Interviewer: The target is the GTP pyrophosphokinase YwaC from Lachnospiraceae, possibly one domain of it: MNEQLLKMNGLSVKILDMLSFESHLGMGYEFTTENIQTYLNDVAGVRIVCAFIYDIYMISDLITQQDDIKVIEIKDYIKNPKSNGYRSYHMIVEIPVFFAKGKTPMRVELQIRTNGMDFWATLEHQLRYKKGIEEMPGYDEISEEILHSARAIIEADNEMQRIKDKIGMFHEI

The starting design is a 67-residue minibinder: MDFDPDDLGSYFRISFFGPGGDPDDPDDAVATIYYDPKKGTAYVERFDDDPDSFFLALLIFLRIFMR

The two are predicted to dock like this:
Amino acid sequence: MNEQLLKMNGLSVKILDMLSFESHLGMGYEFTTENIQTYLNDVAGVRIVCAFIYDIYMISDLITQQDDIKVIEIKDYIKNPKSNGYRSYHMIVEIPVFFAKGKTPMRVELQIRTNGMDFWATLEHQLRYKKGIEEMPGYDEISEEILHSARAIIEADNEMQRIKDKIGMFHEI
Amino acid sequence: MDFDPDDLGSYFRISFFGPGGDPDDPDDAVATIYYDPKKGTAYVERFDDDPDSFFLALLIFLRIFMR
Repeated sequence: MNEQLLKMNGLSVKILDMLSFESHLGMGYEFTTENIQTYLNDVAGVRIVCAFIYDIYMISDLITQQDDIKVIEIKDYIKNPKSNGYRSYHMIVEIPVFFAKGKTPMRVELQIRTNGMDFWATLEHQLRYKKGIEEMPGYDEISEEILHSARAIIEADNEMQRIKDKIGMFHEI
Repeated sequence: MDFDPDDLGSYFRISFFGPGGDPDDPDDAVATIYYDPKKGTAYVERFDDDPDSFFLALLIFLRIFMR
């Protein structure tokens, strides 16, 4: 596995899986402003999965504090979950991306979740849309069980957050 | 204003999706970056043969998480 180091604002970031990127660059591929503009239209969404609930709001604060990122819309489905129990934190933002010829704004939808929220959303998606579950007899009872599972997951997330907070307070004393 | 990586927890998974992709379907991601702010490491997974998706994902990642 190849390892690459990126240095940005005094931080080092190791890139551990660059094989296909290096192979493509070896073929003489060239990025132009026009090529990059085309690919900017190819990324419309970003999903960020965090360990703890408060990490979600810290990331939202990090993004909002940056002077050159424009926040277009926020939907907090953690506080106001969808009717099926879906919980996530959605942001639509405009991010400046810097190229050799200048700064280009890019509109991106961010979905920020815990591992538990992502686990639930992924499984509910597979059960609901790929399996035709809504056509079954007894779907109303299944729908209630799916909603109950969402509540179980958020309760586990809240408990783990409380445990993290207790451990953090102990070490600061 | 400094951002302390220890305040973010220990691990992030950042998945990138094209305009036709469903963010709720993990199989639709064009790239995933696993970022550990405490170690300062990023691991990249699920790049296809399209290096432009990786380059763009890296630019977005750096802009969001690096100052």

Where does it sit?

Designer: Its first strand pairs with the target strand running from Ala44 to Cys50. The following binder loop reaches target Gln111, Arg113 and His125, while the binder's helix covers a largely hydrophobic surface including target Tyr39, Ile95 and Met106. All structures and binding effects here are computed predictions, not measurements.

Interviewer: Each trial builds on the best so far, the working design. First come Asp48Ala and Phe55Ala: enhancing, neutral or detrimental?

Designer: Neutral, by prediction, so neither is kept. Binder position 48 has no stable contact either way. Ala55 still meets target Phe31 and adds target Leu25, suggesting the binder's ring is dispensable.

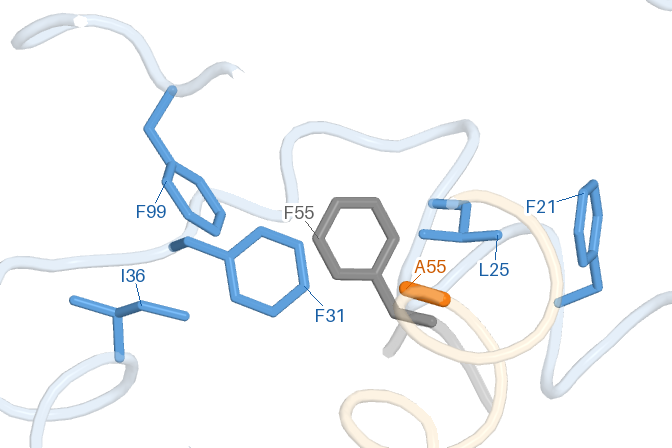
Phe55Ala, with the old side chain gray, the new one orange, and target residues including Leu25 and Phe31 blue. In every panel, a dashed line is a polar contact in that particular model; some don't hold up in repeat predictions, and the text doesn't count them.

Interviewer: Does Asp7Val make the binder stick better?

Designer: No, predicted binding stays roughly where it was, and Asp7 remains. This loop aspartate has no lasting partner, and valine only grazes target Lys164.

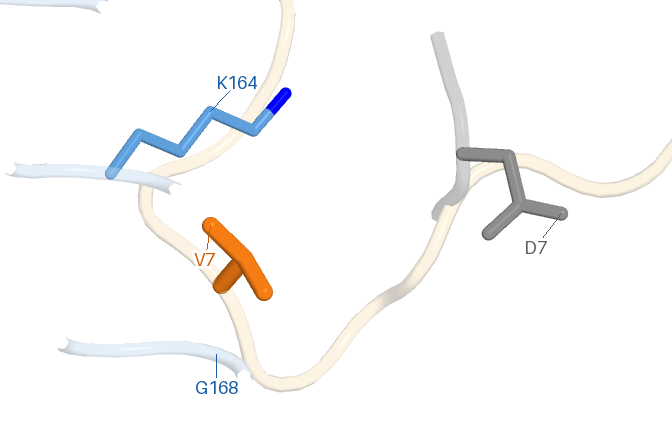
Asp7Val near target Lys164 and Gly168, with the old binder overlaid on the new pose.

Interviewer: Should Pro26Ala with Phe47Val be avoided?

Designer: Not necessarily; the pair is modelled as neutral, though not adopted. Alanine gives up the loop proline's contact with target Thr122, and binder position 47 makes no consistent contact before or after.

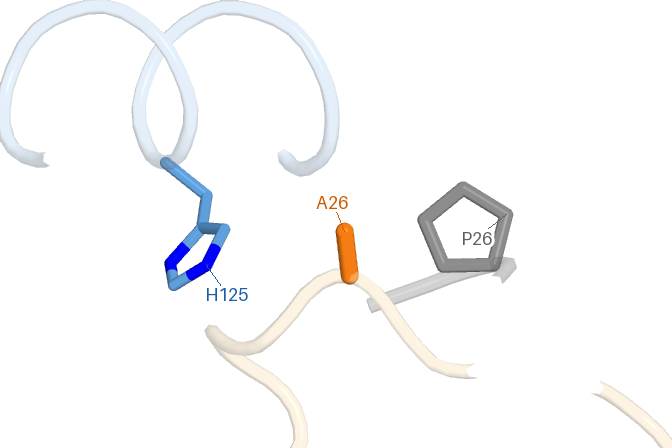
Pro26Ala near target His125, with the old binder overlaid on the new pose.

Interviewer: Summarise the consequence of Leu58Tyr.

Designer: Essentially unaltered predicted binding, so Leu58 stays. This helix position trades target Leu6 for target Ile15, plausibly an even exchange of hydrophobic contacts.

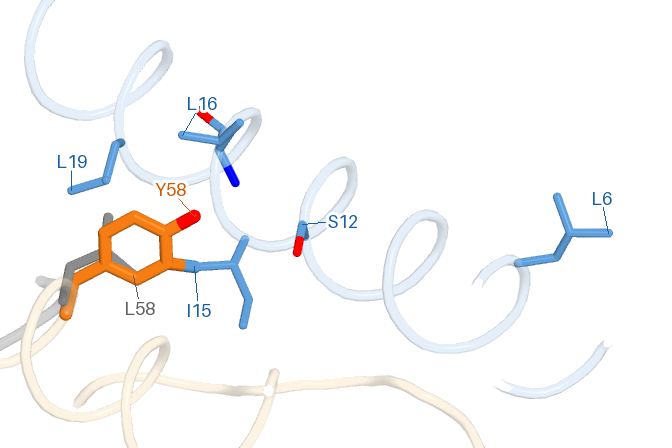
Leu58Tyr among target Leu6, Ile15 and Leu19.

Interviewer: Say what Asp24Asn and Arg63Ala do to the interaction.

Designer: They tighten it greatly in the prediction, and both enter the working design. In the loop, Asn24 turns a salt bridge with target Arg113 into a hydrogen bond and rests against target His125. In the helix, Ala63 keeps target Ile95 but loses arginine's contacts with target Gln66, Asp68 and Ile69.

The binder repositions, and its Ser15 gains a hydrogen bond to target Arg47. A better overall fit may outweigh the lost salt bridges, but neither replacement can be credited alone.

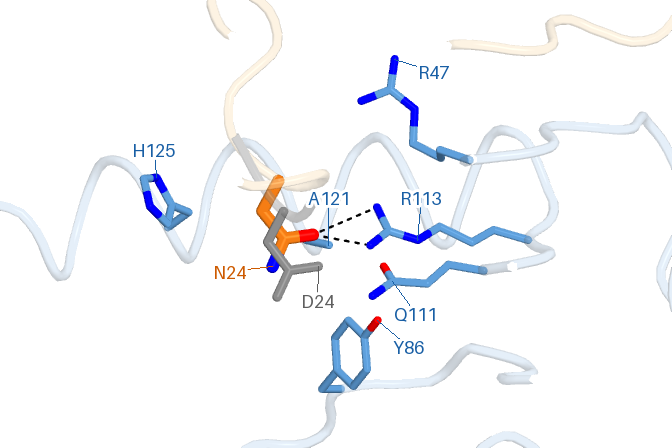
Asp24Asn with target Arg47, Arg113 and His125.

Interviewer: How would you classify Asn24Glu with Leu56His?

Designer: Strongly detrimental, by prediction, and both are dropped. No reliable bound arrangement emerges, so new contacts are unknown. Glutamate may fit poorly by target Arg113 and His125, or polar histidine may spoil leucine's packing against target Tyr39 and Met106.

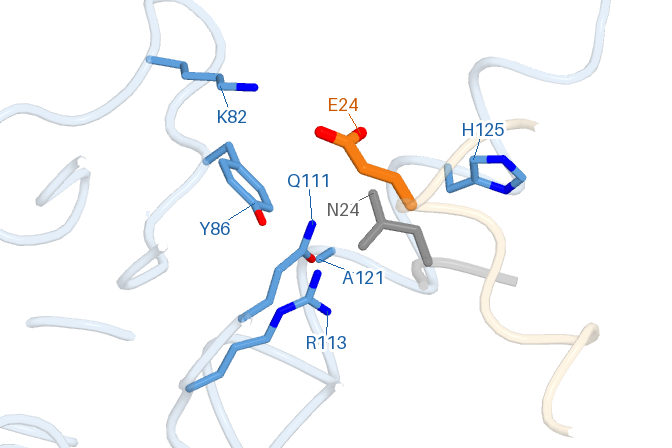
Asn24Glu near target Arg113 and His125, with the variant overlaid on the earlier pose.

Interviewer: Do Leu58Phe and Ile60Arg improve the grip?

Designer: No, predicted binding is far worse, and the working design stands. Leu58 only brushes target Leu19, whereas Ile60 nestles against target Ile95 and Met106. The variant cannot be placed with confidence. Burying arginine's charge is my suspicion, though the phenylalanine could contribute.

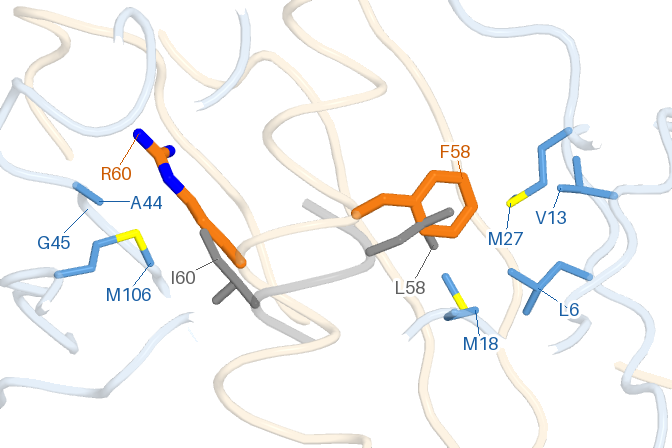
Ile60Arg and Leu58Phe, with target residues including Leu6, Met18 and Met106.

Interviewer: Should Ser15Gln be avoided?

Designer: Yes, computed binding drops sharply, so serine stays. Glutamine preserves the strand's backbone pairing with target Arg47 but loses serine's additional hydrogen bond to it, and the binder shifts. The longer side chain probably cannot reproduce that geometry.

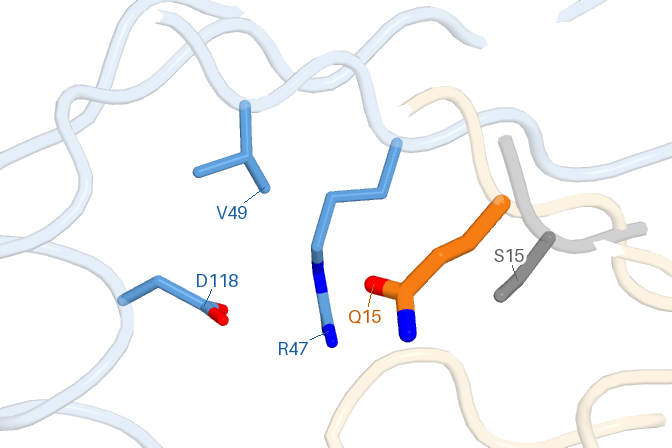
Ser15Gln beside target Arg47, Val49 and Asp118.

Interviewer: Sum up the effect of Pro23Leu.

Designer: Enhanced predicted binding, and it is carried forward. Leucine retains the loop's backbone hydrogen bond to target Arg47 and its contact with target Gln111, while also reaching target Gly45. It seems to fill space left open by glycine's lack of a side chain.

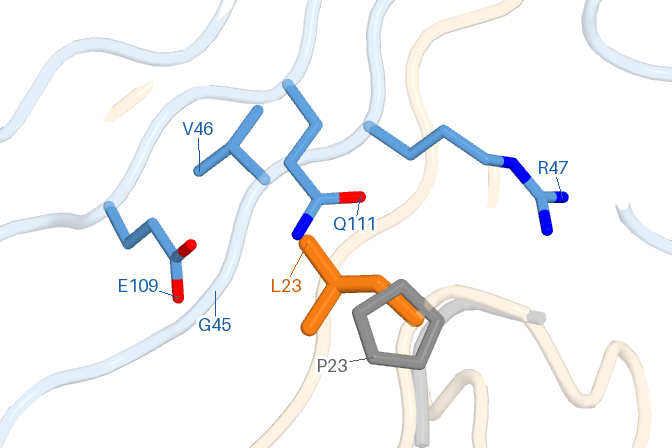
Pro23Leu with target Gly45, Arg47 and Gln111.

Interviewer: What does Leu23Val do to the interaction?

Designer: It loosens the modelled interaction, so Leu23 remains. Valine touches target Arg47 and Gln111 but, like proline, misses target Gly45. That supports the idea that leucine's reach matters.

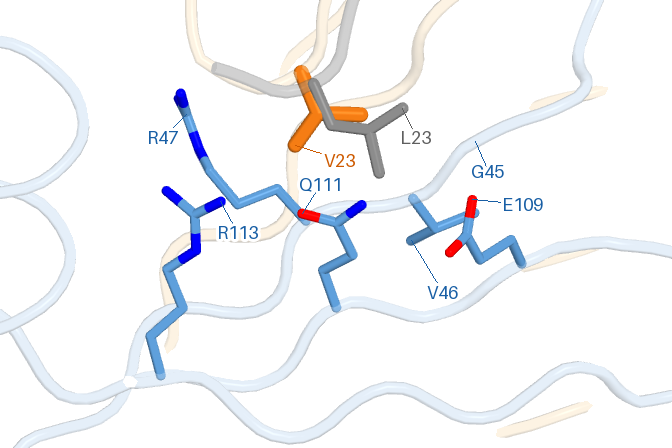
Leu23Val with target Gly45, Arg47 and Gln111.

Interviewer: Is Phe55Tyr enhancing, neutral or detrimental?

Designer: Neutral in the prediction, and not retained. Tyrosine keeps target Phe31 and exchanges target Leu25 for Tyr29. With alanine also tolerated earlier, this helix position looks permissive.

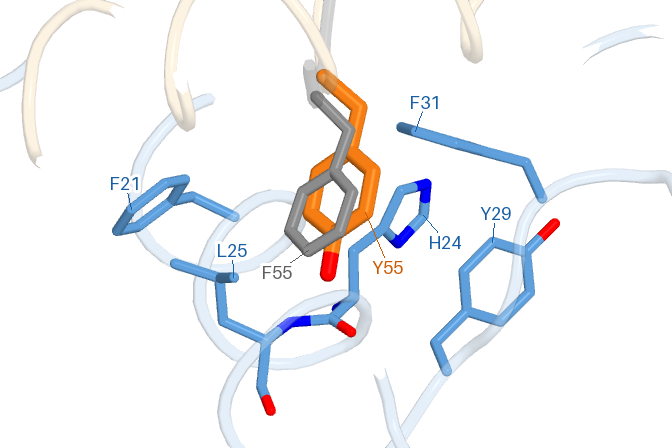
Phe55Tyr among target Leu25, Tyr29 and Phe31.

Interviewer: Does the binder hold better with Phe17Gly and Ile64Val?

Designer: No, it is expected to bind far worse, and neither is kept. Phe17 lies across target Gly45 and Arg47, and Ile64 meets target Ile63; the variant has no trustworthy placement. Glycine may destabilise the strand as well as removing the ring, while valine shortens a helix contact. Their effects cannot be separated.

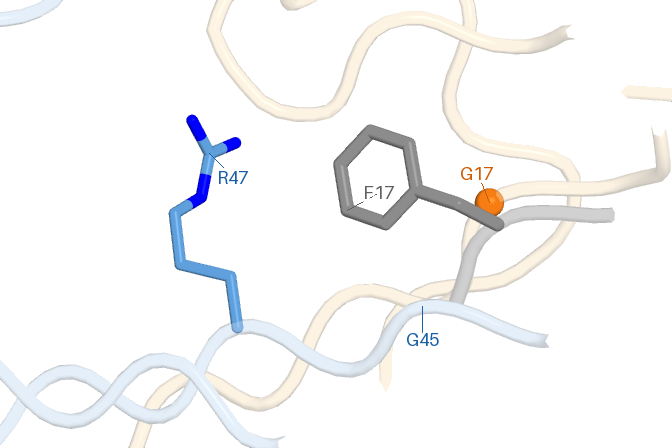
Phe17Gly beside target Gly45 and Arg47.

Interviewer: Should Ser53Ala with Leu62Glu be avoided?

Designer: No, the pair boosts predicted binding and joins the working design. Ala53 loses serine's hydrogen bond to target Tyr39, but the binder resettles and its Asp50 takes up that bond. Glu62 lies against target Ile15, presumably through its carbon stem, where leucine had no stable partner. Either helix replacement, or both, could be responsible.

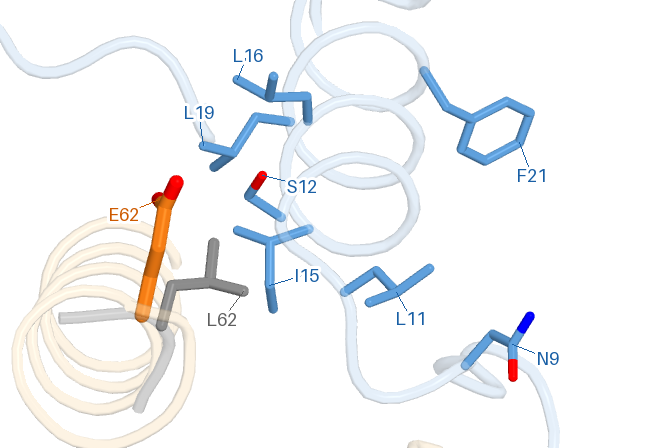
Leu62Glu near target Ser12, Ile15 and Leu16.

Interviewer: Summarise the consequence of Leu8Ala with Asp50Met.

Designer: Reduced predicted binding, so both loop replacements are discarded. Binder position 8 only skims the target either way. Met50 loses the hydrogen bond to target Tyr39 and hardly reaches target Asp42. That loss is a plausible cause, but it is not isolated, and the binder also moves.

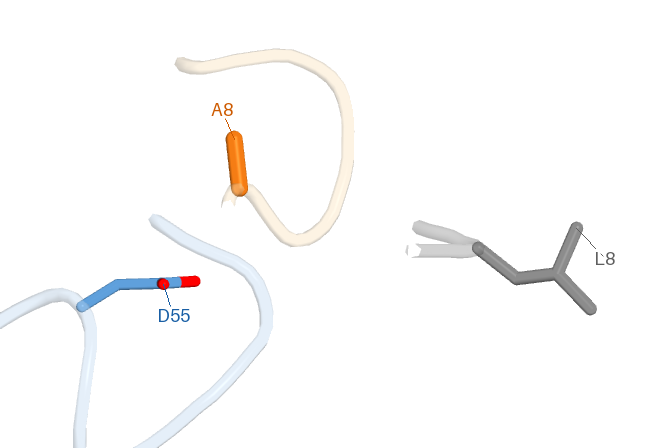
Leu8Ala near target Asp55, with the old binder overlaid on the new pose.

Interviewer: Say what Ser15Gln does in the current working design.

Designer: It loosens the predicted interaction, and serine stays again. The extra hydrogen bond to target Arg47 disappears, and the shifted binder also loses its loop's hydrogen bonds to target Arg113 and His125. Serine may help hold that region in position.

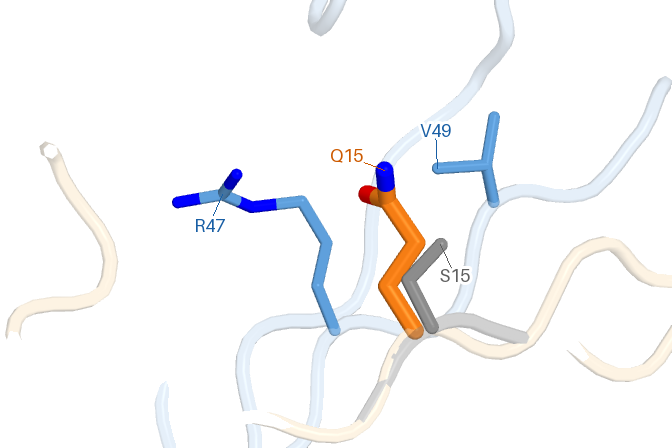
Ser15Gln beside target Arg47 and Val49.

Interviewer: Classify the effect of Phe12Leu.

Designer: Enhancing, by prediction, and it is kept. Both side chains sit on the first strand against target Cys50 and Ile59, so the contacts do not explain the gain. The smaller leucine might simply fit more comfortably.

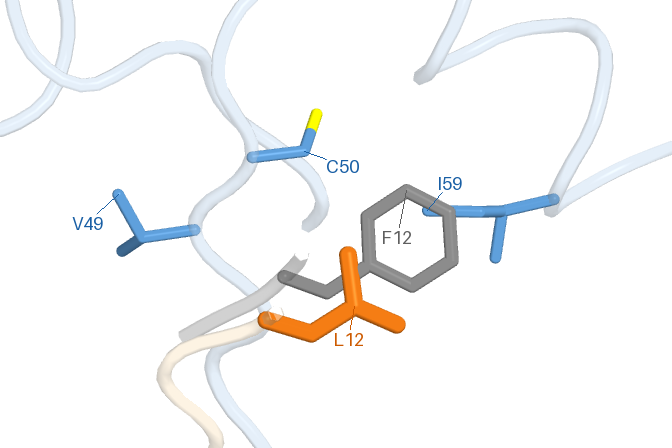
Phe12Leu with target Val49, Cys50 and Ile59.

Interviewer: Which design is best overall?

Designer: The one carrying Phe12Leu, Pro23Leu, Asp24Asn, Ser53Ala, Leu62Glu and Arg63Ala: MDFDPDDLGSYLRISFFGPGGDLNDPDDAVATIYYDPKKGTAYVERFDDDPDAFFLALLIFEAIFMR

It is predicted to bind far better than the start, with a confidently modelled interface.

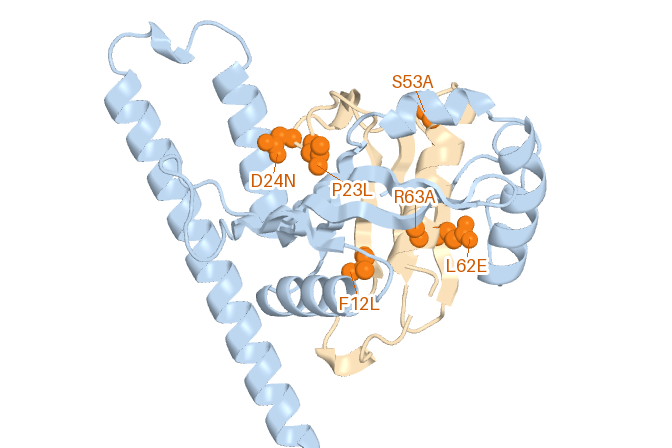
The final complex, with the target pale blue, the binder pale orange, and side chains that differ from the start as orange spheres.

Interviewer: What does this target want from a binder?

Designer: The predictions favor a strand paired with target Gly45, Arg47 and Val49, carrying leucine at binder position 12, a small hydrogen-bonding serine at 15 and probably a ring at 17. In the following loop, they favor leucine's reach at 23 and, on evidence from paired replacements, neutral asparagine at 24.

Along the binder's helix, they favor hydrophobic residues at 56, 60 and 64 and a small one at 63, facing target Tyr39, Met106, Ile95 and Ile63. Binder Ala53 and Glu62 are favored together, with nearby Asp50 hydrogen-bonding to target Tyr39. Binder positions 7, 55 and 58 appear more forgiving.

They argue against glutamine at 15, valine at 23 and, less certainly because those replacements came in pairs, stripping the ring from 17, removing the polar group at 50, or putting polar or charged side chains at 56 and 60.